# Fitting an antibody Fv to a DUF1450 protein

A phenylalanine offers its aromatic ring from a loop of the target, a DUF1450 domain-containing protein from Bacillota. The site around it mixes small nonpolar side chains with several aspartates. The binder is an antibody Fv with chains VH and VL, each numbered sequentially rather than by an antibody convention.

Target sequence: MTEIKFCENNFTFGTEETMKKLKENYSNADVSVEPCLGYCGDCAVGPYALVNDEMIQADTADELYEKIKDMI

Starting Fv: VH: QVQLVQSGAEVKKPGASVKVSCKASGYTETPTAIHWVRQAPGQGLEWMGWIATKSGKTNYAQKVQGRVTMTADTSTSTAYMDLRSLRSDDTAVYYCARYRFRLGKDVWGQGTTVTVSS VL: DIVMTQTPLSLSVTPGQPASISCKSSQSLLGYRGFYYLYWYLQKPGQPPQLLIYEASNRASGVPDRFSGSGSGTDFTLKISRVEAEDVGIYYCMQAYGMIFTFGQGTKVEIK

Backbone model:
């Protein structure tokens, strides 16, 4: 089961929508959100998530979605 | 391929305001984060703040807190930095930037010279 | 805001000789998972800054291997093993630990 974690601070880049799409489309993935993932500097750069503890970053939240789905 | 293109030089008097624009060129979408950095003549770089262009959320350096407003217009892929109550020590080149770090090369605008003199 | 202090503020170096620049932060820049949010930039005359080193020790794409970064906690060092004419400019450390960034004062490197 793929574990996918989002940071609430990162929602400013549209990653809440990315998270919702993943929950809707991949019921076999463990999608969660935390107030802070400990990458606060990266929350001033762009969208990211942790996928099985690996940081996955993209230029946009939509691109982030596409990258993550290829890892599920 | 992508560029940040800034508005032209400005000359202002103390007490006035200045608004510098930063247009993202070559992008299909507005860059998600735009930072502003200034450099007074003969001085070092001073980070001013950043804006998340989609939400409009901002974070400002303490030194300019209360005098700066950063905004973005995603329909034109343009970010703005508005600095109010100008003083002579606000004379500087103002840069907009997109940090990318491990994602690739940073992108910096060409700079906008703002001169504040009586 | 985190204060970044560079030493020296100016260096005059004979071509081919090494150079070393120190950067100290007012608090630890250690992030989760052991990465340091410390970055080195070079501003060549008349140009915007360019990234040299990210996360304390990683060379950015296209940066020559004569540039290296090291350090931990609050103490960081940029080294140039053999200074060349194209390396002249002002070197800055920058912290990106949180959502507020700060630069050091800069170190001007000149050829003597």
């Amino acid at each position: 089961m793929t574990e996918i974690k989002f940071c609430e601070n990162n929602f400013t880049f549209g990653t809440e929508e990315t998270m919702k799409k993943l929950k809707e489309n991949y019921s076999n993935a463990d999608v969660s959100v935390e107030p802070c993932l400990g990458y606060c500097g990266d929350c001033a750069v762009g969208p990211y998530a942790l996928v099985n503890d690996e940081m996955i970053q993209a230029d946009t939240a939509d691109e982030l979605y596409e990258k993550i789905k290829d890892m599920i | 391929q992508v560029q940040l293109v800034q508005s032209g030089a400005e000359v202002k008097k103390p007490g006035a305001s200045v608004k510098v624009s930063c247009k993202a060129s070559g992008y299909t979408e507005t860059p998600t984060a735009i930072h502003w950095v200034r450099q007074a003549p003969g001085q070092g770089l001073e980070w001013m703040g950043w804006i998340a262009t989609k939400s409009g959320k901002t974070n400002y350096a303490q030194k300019v807190q209360g005098r700066v407003t950063m905004t973005a217009d995603t329909s034109t892929s343009t970010a703005y930095m508005d600095l109010r109550s100008l003083r002579s020590d606000d004379t500087a080149v103002y840069y907009c930037a997109r940090y990318r770090f491990r994602l690739g090369k940073d992108v910096w605008g060409q700079g906008t010279t703002v001169t504040v003199s009586s | 805001d985190i204060v970044m202090t560079q030493t020296p503020l100016s260096l005059s170096v004979t071509p081919g000789q090494p150079a070393s620049i120190s950067c100290k932060s007012s608090q630890s820049l250690l992030g989760y998972r052991g990465f340091y949010y410390l970055y080195w930039y070079l501003q060549k005359p008349g140009q915007p800054p360019q990234l040299l080193i990210y996360e304390a020790s990683n060379r950015a794409s296209g940066v020559p291997d004569r540039f290296s970064g090291s350090g931990s906690g609050t103490d960081f060092t940029l080294k140039i093993s053999r200074v060349e004419a194209e390396d002249v400019g002002i070197y800055y450390c920058m912290q990106a630990y949180g959502m507020i960034f700060t630069f050091g004062q800069g170190t001007k490197v000149e050829i003597k």

All structures and outcomes here are computed rather than measured, with each mutation's effect inferred from a predicted interface.

At the start, VH surrounds target Phe13 and reaches Val45, Gln57 and Asp59, while VL meets the target around Tyr39 and Asp42. Each round is compared with the parent sequence, the best design so far, which changes only when a variant improves on it.

## Round 1: VH S55D

With S55D in CDR-H2, the Fv is predicted to bind better. Like the serine, VH Asp55 hydrogen-bonds to target Thr12 and rests against it. The new contacts come from its neighbor, VH Lys54, which now lies against target Phe13 and Gly14. Aspartate may help by positioning the loop. The mutation is kept.

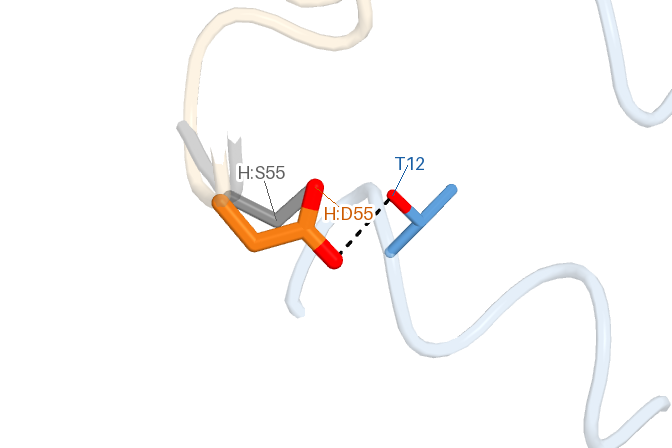
VH S55D beside target Thr12, with the old side chain gray, the new one orange and the target blue. The close-ups each come from a single predicted structure, whose polar contacts are dashed; the discussion ignores those that don't recur across predictions.

## Round 2: VL G31N and F35Y

Pairing G31N with F35Y in CDR-L1 improves predicted binding, and both enter the parent sequence. VL Gly31 has no lasting partner, whereas asparagine hydrogen-bonds to the backbone of target Gly38. VL Tyr32 also gains a bond to the backbone of target Leu37. Either aromatic ring at VL position 35 sits against target Tyr39. The added hydrogen bonds plausibly explain the gain, although neither mutation is tested alone.

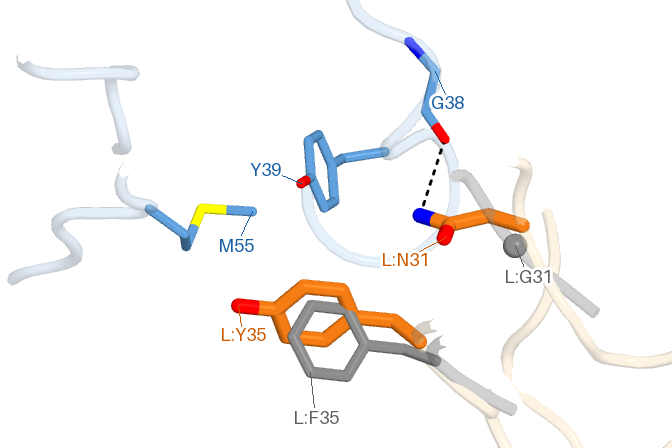
VL G31N and F35Y with target Gly38, Tyr39 and Met55.

## Round 3: VH D55S and R100K

The reversion D55S, together with R100K in CDR-H3, is predicted to bind far worse. VH Ser55 still bonds to target Thr12, and VH Lys100 preserves the salt bridge to target Asp59. Nearby, however, VH Lys54 leaves target Gly14, and VH Arg98 loses its bond to the Asp59 backbone. Undoing round 1 probably accounts for some of the drop; lysine, with fewer hydrogen-bond donors than arginine, may add to it. Both mutations are discarded.

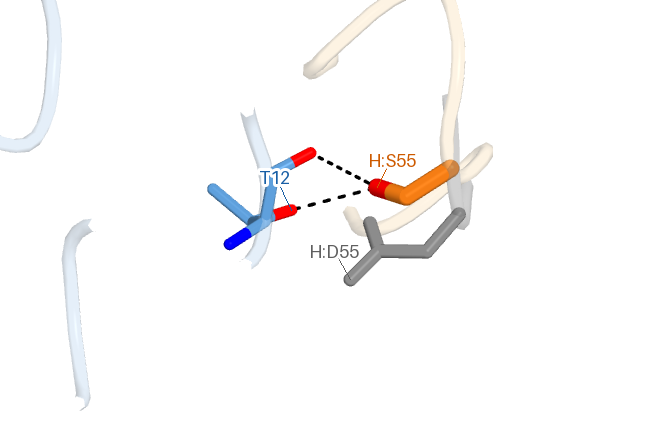
VH D55S next to target Thr12.

## Round 4: VH K54R and VL M99Y

A variant with K54R in CDR-H2 and M99Y in CDR-L3 is predicted to bind better and becomes the parent sequence. VH Arg54 covers target Phe13 as well as Gly14, consistent with a flat guanidinium group suiting an aromatic neighbor. VL Tyr99 retains methionine's contact with target Cys43 and adds a hydrogen bond to target Asn9. Either mutation, or both, could be responsible.

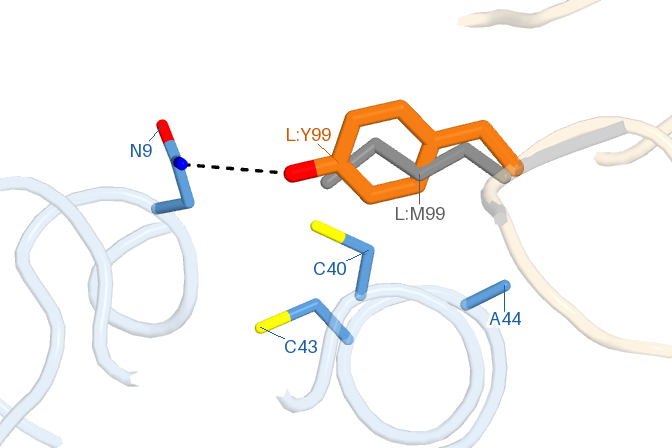
VL M99Y among target Asn9, Cys40, Cys43 and Ala44.

## Round 5: VH Y99L

Predicted binding worsens with Y99L in CDR-H3, so the tyrosine stays. Both side chains only graze target Val45, and direct contacts explain little. Elsewhere, VH Arg98 loses its bond to the backbone of target Asp59, and VL Glu55 approaches the similarly charged target Asp42. The ring may support the arrangement of the surrounding loops.

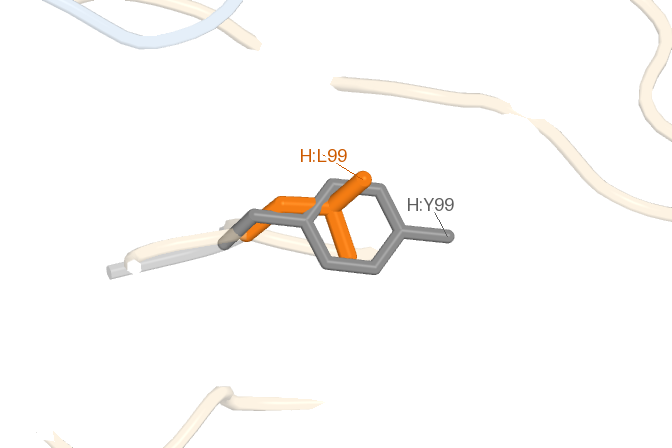
VH Y99L, with no target residue near enough to be drawn.

## Round 6: VL R33G and I100P

With R33G in CDR-L1 and I100P in CDR-L3, the Fv is predicted to bind worse, and neither is kept. VL Arg33 lies along target Tyr39 and forms a salt bridge with target Asp53; glycine gives up the bridge and scarcely reaches the ring. That loss is a likely cause. VL position 100 makes no persistent contact in either form, but proline could also distort its loop.

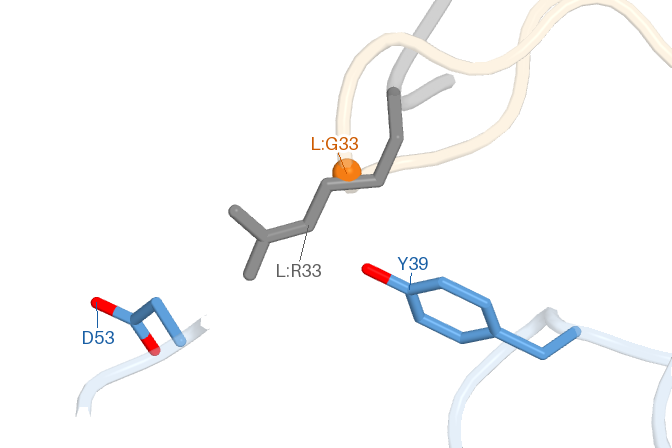
VL R33G with target Tyr39 and Asp53.

## Round 7: VH R102S and VL R33G

Combining R102S in CDR-H3 with VL R33G also weakens predicted binding. VH Ser102 keeps a hydrogen bond to target Gln57 but lacks arginine's packing there and its salt bridge to target Asp42. VL Gly33 bonds through its backbone to target Tyr39, while the bridge to Asp53 again disappears. Removing positive charge opposite an acidic surface seems to outweigh the new contacts. The parent sequence stands.

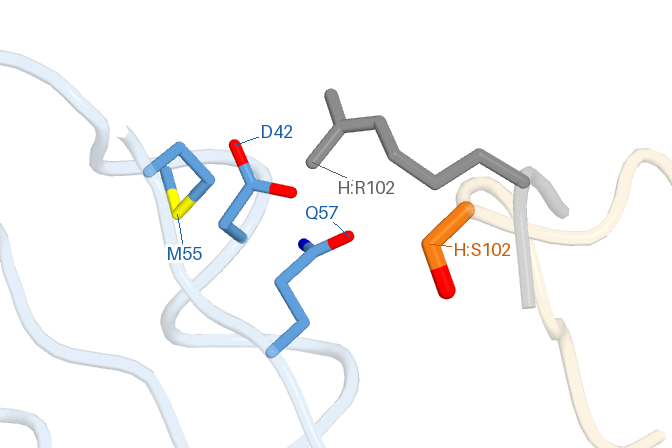
VH R102S with target Asp42, Met55 and Gln57.

## Round 8: VH R100Y and VL F101Y

The variant carrying R100Y in CDR-H3 and F101Y in CDR-L3 is predicted to bind much worse and is dropped. VH Tyr100 touches target Asp59 but cannot form a salt bridge, and VH Arg102 and Leu103 lose interactions with target Gln57. VL Tyr101 meets target Ala44 as phenylalanine does. The missing charge pair is the simplest explanation, though the added hydroxyl in VL may carry its own cost.

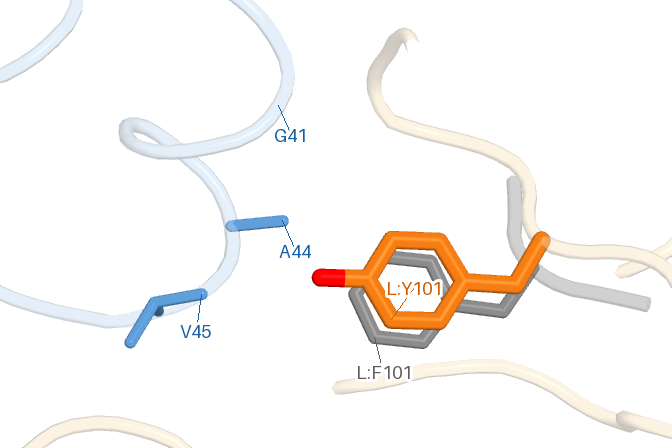
VL F101Y near target Gly41, Ala44 and Val45.

## Round 9: VH T32F and W50M

Together, T32F in CDR-H1 and W50M in CDR-H2 make predicted binding worse, and both are set aside. VH Thr32 fits against target Phe13 and Pro47 and bonds to the Val45 backbone, whereas the bulkier phenylalanine merely brushes Phe13. VH Trp50 spans target Phe13, Cys43 and Ala44; methionine reaches only Ala44. Both replacements are hydrophobic, which suggests that this patch needs a particular shape as well as nonpolar surface.

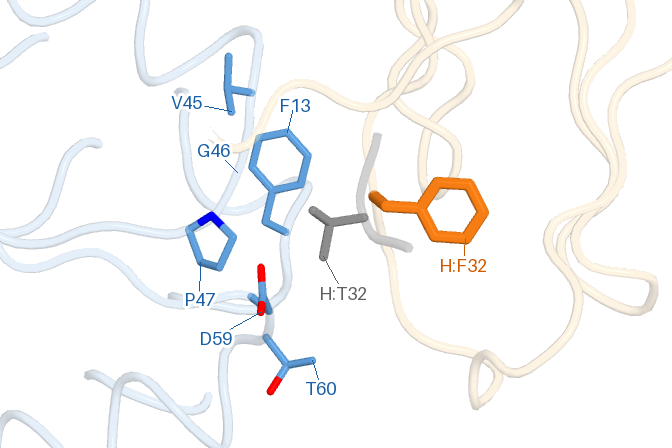
VH T32F with target residues including Phe13, Val45 and Pro47.

## Round 10: VH K105F and VL Y97L

Predicted binding falls sharply with K105F in CDR-H3 and Y97L in CDR-L3. In the parent sequence, which is retained, VH Lys105 has no steady target partner, and VL Tyr97 shares a main-chain hydrogen bond with target Gly41. The variant cannot be placed reliably on the target, so its contacts cannot explain the result or separate the mutations.

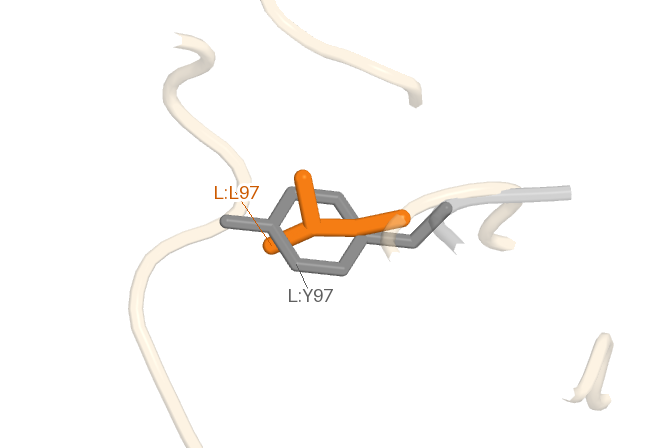
VL Y97L, with no target residue close enough to show.

## Round 11: VH R102T and VL R33G

An Fv with R102T in CDR-H3 and R33G in CDR-L1 is predicted to bind worse and is not carried forward. Unlike serine in round 7, VH Thr102 preserves both packing and hydrogen bonding with target Gln57. Yet the salt bridges to target Asp42 and Asp53 are again absent, suggesting that contact with Gln57 cannot make up for the lost charges.

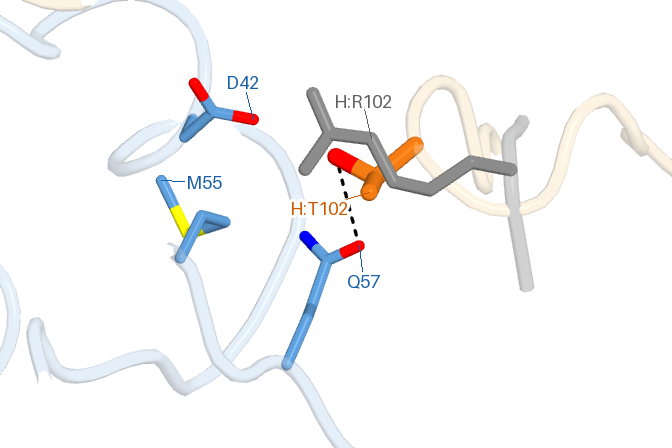
VH R102T beside target Asp42, Met55 and Gln57.

## Round 12: VH P31D and K105R

With P31D in CDR-H1 and K105R in CDR-H3, the design is predicted to bind better, and both join the parent sequence. Neither original residue engages the target consistently. VH Asp31 now nestles against target Phe13, Pro47 and Thr60 and bonds to the backbone of Ala61. That alanine begins a helix, where free backbone NH groups generally welcome a carboxylate.

VH Arg105 adds a salt bridge to target Asp59, and VH Glu29 no longer sits near the like charge of target Asp62. VH Ala33 and Arg100 also gain bonds to the backbone of target Val45. The benefit may be spread across these changes.

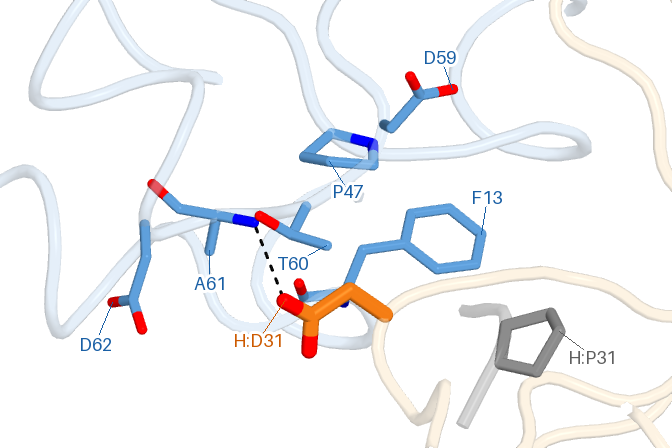
VH P31D near target Phe13, Pro47, Thr60 and Ala61, with the earlier binder superimposed on the variant's pose.

## Round 13: VH R102T

On its own, R102T is predicted to bind worse, so arginine remains. VH Thr102 hydrogen-bonds to target Gln57 but forfeits the salt bridge to Asp42 and the packing against Met55 and Gln57. VH Arg100 also loses bonds to the target backbone. A long, positive side chain appears valuable here, and its removal probably contributes to the losses in rounds 7 and 11.

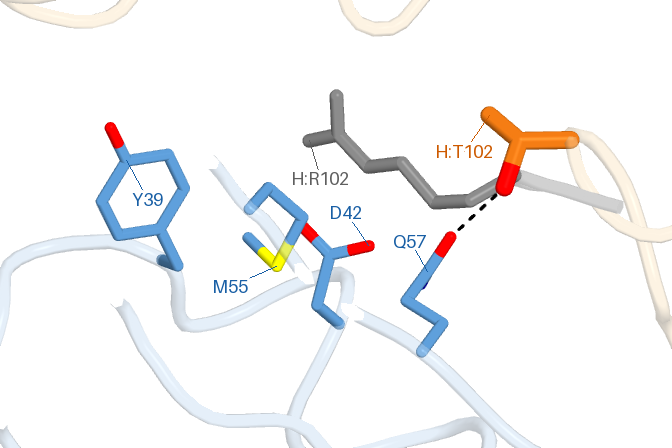
VH R102T with target Tyr39, Asp42, Met55 and Gln57.

## Round 14: VH A33L and K57N

A large drop in predicted binding follows A33L in CDR-H1 and K57N in CDR-H2; neither is adopted. VH Ala33 tucks against target Phe13 and Val45, forming a main-chain hydrogen bond with the latter. Leucine touches Phe13 and Ala44 but loses that bond, and VH Asp31 loses its bond to target Ala61. VH Lys57 only skims target Asn9 and Thr12, and asparagine makes no stable contact. Crowding by leucine is the likelier cause, though it is not isolated.

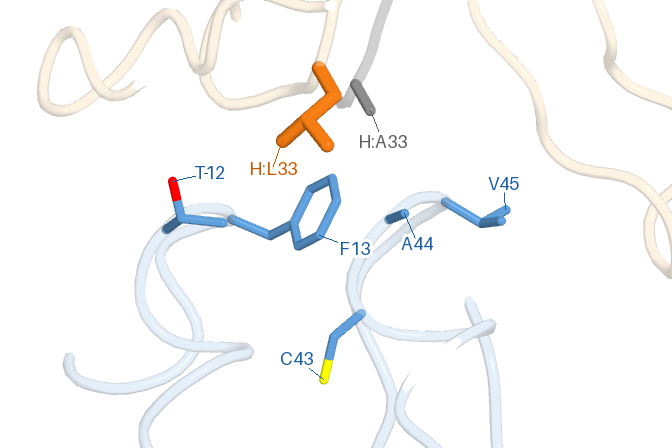
VH A33L among target Thr12, Phe13, Cys43, Ala44 and Val45.

## Round 15: VH R105F

The single mutant R105F is predicted to bind far worse, leaving the parent sequence unchanged. Phenylalanine cannot reproduce the salt bridge from VH Arg105 to target Asp59, and no reliable binding orientation emerges. Lysine is tolerated here without a steady contact, so the lost bridge is probably only part of the reason. Taken with round 10, the result suggests that an uncharged aromatic side chain suits this part of CDR-H3 poorly.

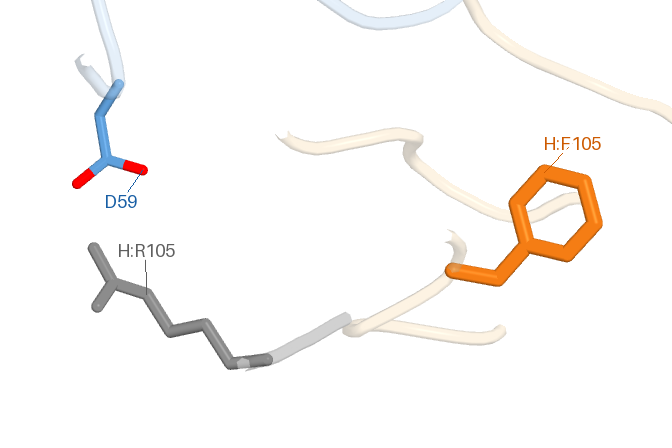
VH R105F and target Asp59, with the variant overlaid on the parent's pose.

## What the target favors

The best design is that of round 12, which is predicted to bind far better than the starting Fv and has a confidently modelled interface. It carries VH P31D, K54R, S55D and K105R, with VL G31N, F35Y and M99Y.

Final Fv: VH: QVQLVQSGAEVKKPGASVKVSCKASGYTETDTAIHWVRQAPGQGLEWMGWIATRDGKTNYAQKVQGRVTMTADTSTSTAYMDLRSLRSDDTAVYYCARYRFRLGRDVWGQGTTVTVSS VL: DIVMTQTPLSLSVTPGQPASISCKSSQSLLNYRGYYYLYWYLQKPGQPPQLLIYEASNRASGVPDRFSGSGSGTDFTLKISRVEAEDVGIYYCMQAYGYIFTFGQGTKVEIK

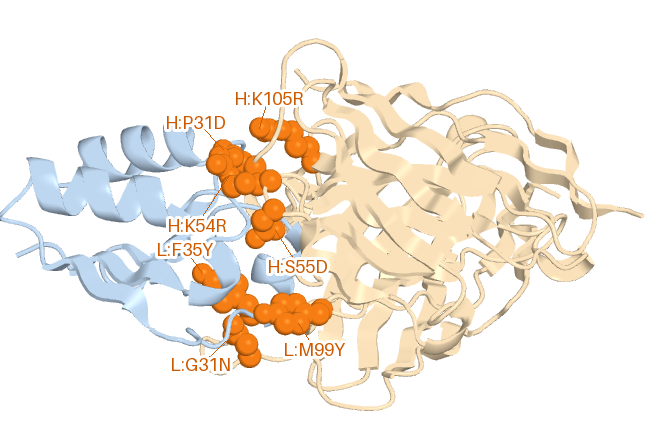
The final complex, with the target pale blue, the binder pale orange and side chains that differ from the start as orange spheres.

The predictions favor arginines facing the target's aspartates: VH Arg98, Arg100 and Arg105 at Asp59, and VH Arg102 at Asp42. Around target Phe13, Ala44 and Val45, they favor a close fit built from small VH Ala33, broad VH Trp50 and aromatic VH Tyr99, bordered by VH Arg54. Target Tyr39 is covered by VL Tyr32, Tyr35 and the long side chain of VL Arg33.

Hydrogen-bonding side chains complete the favored interface. VH Asp31 and VL Asn31 meet the target backbone, VH Asp55 meets target Thr12, and VL Tyr99 meets target Asn9.

Single mutations argue against threonine at VH 102, leucine at VH 99 and phenylalanine at VH 105. With less certainty, because the mutations come in pairs, the predictions also discourage adding bulk at VH 32 or 33 and replacing VH Trp50, VH Arg100 or VL Arg33.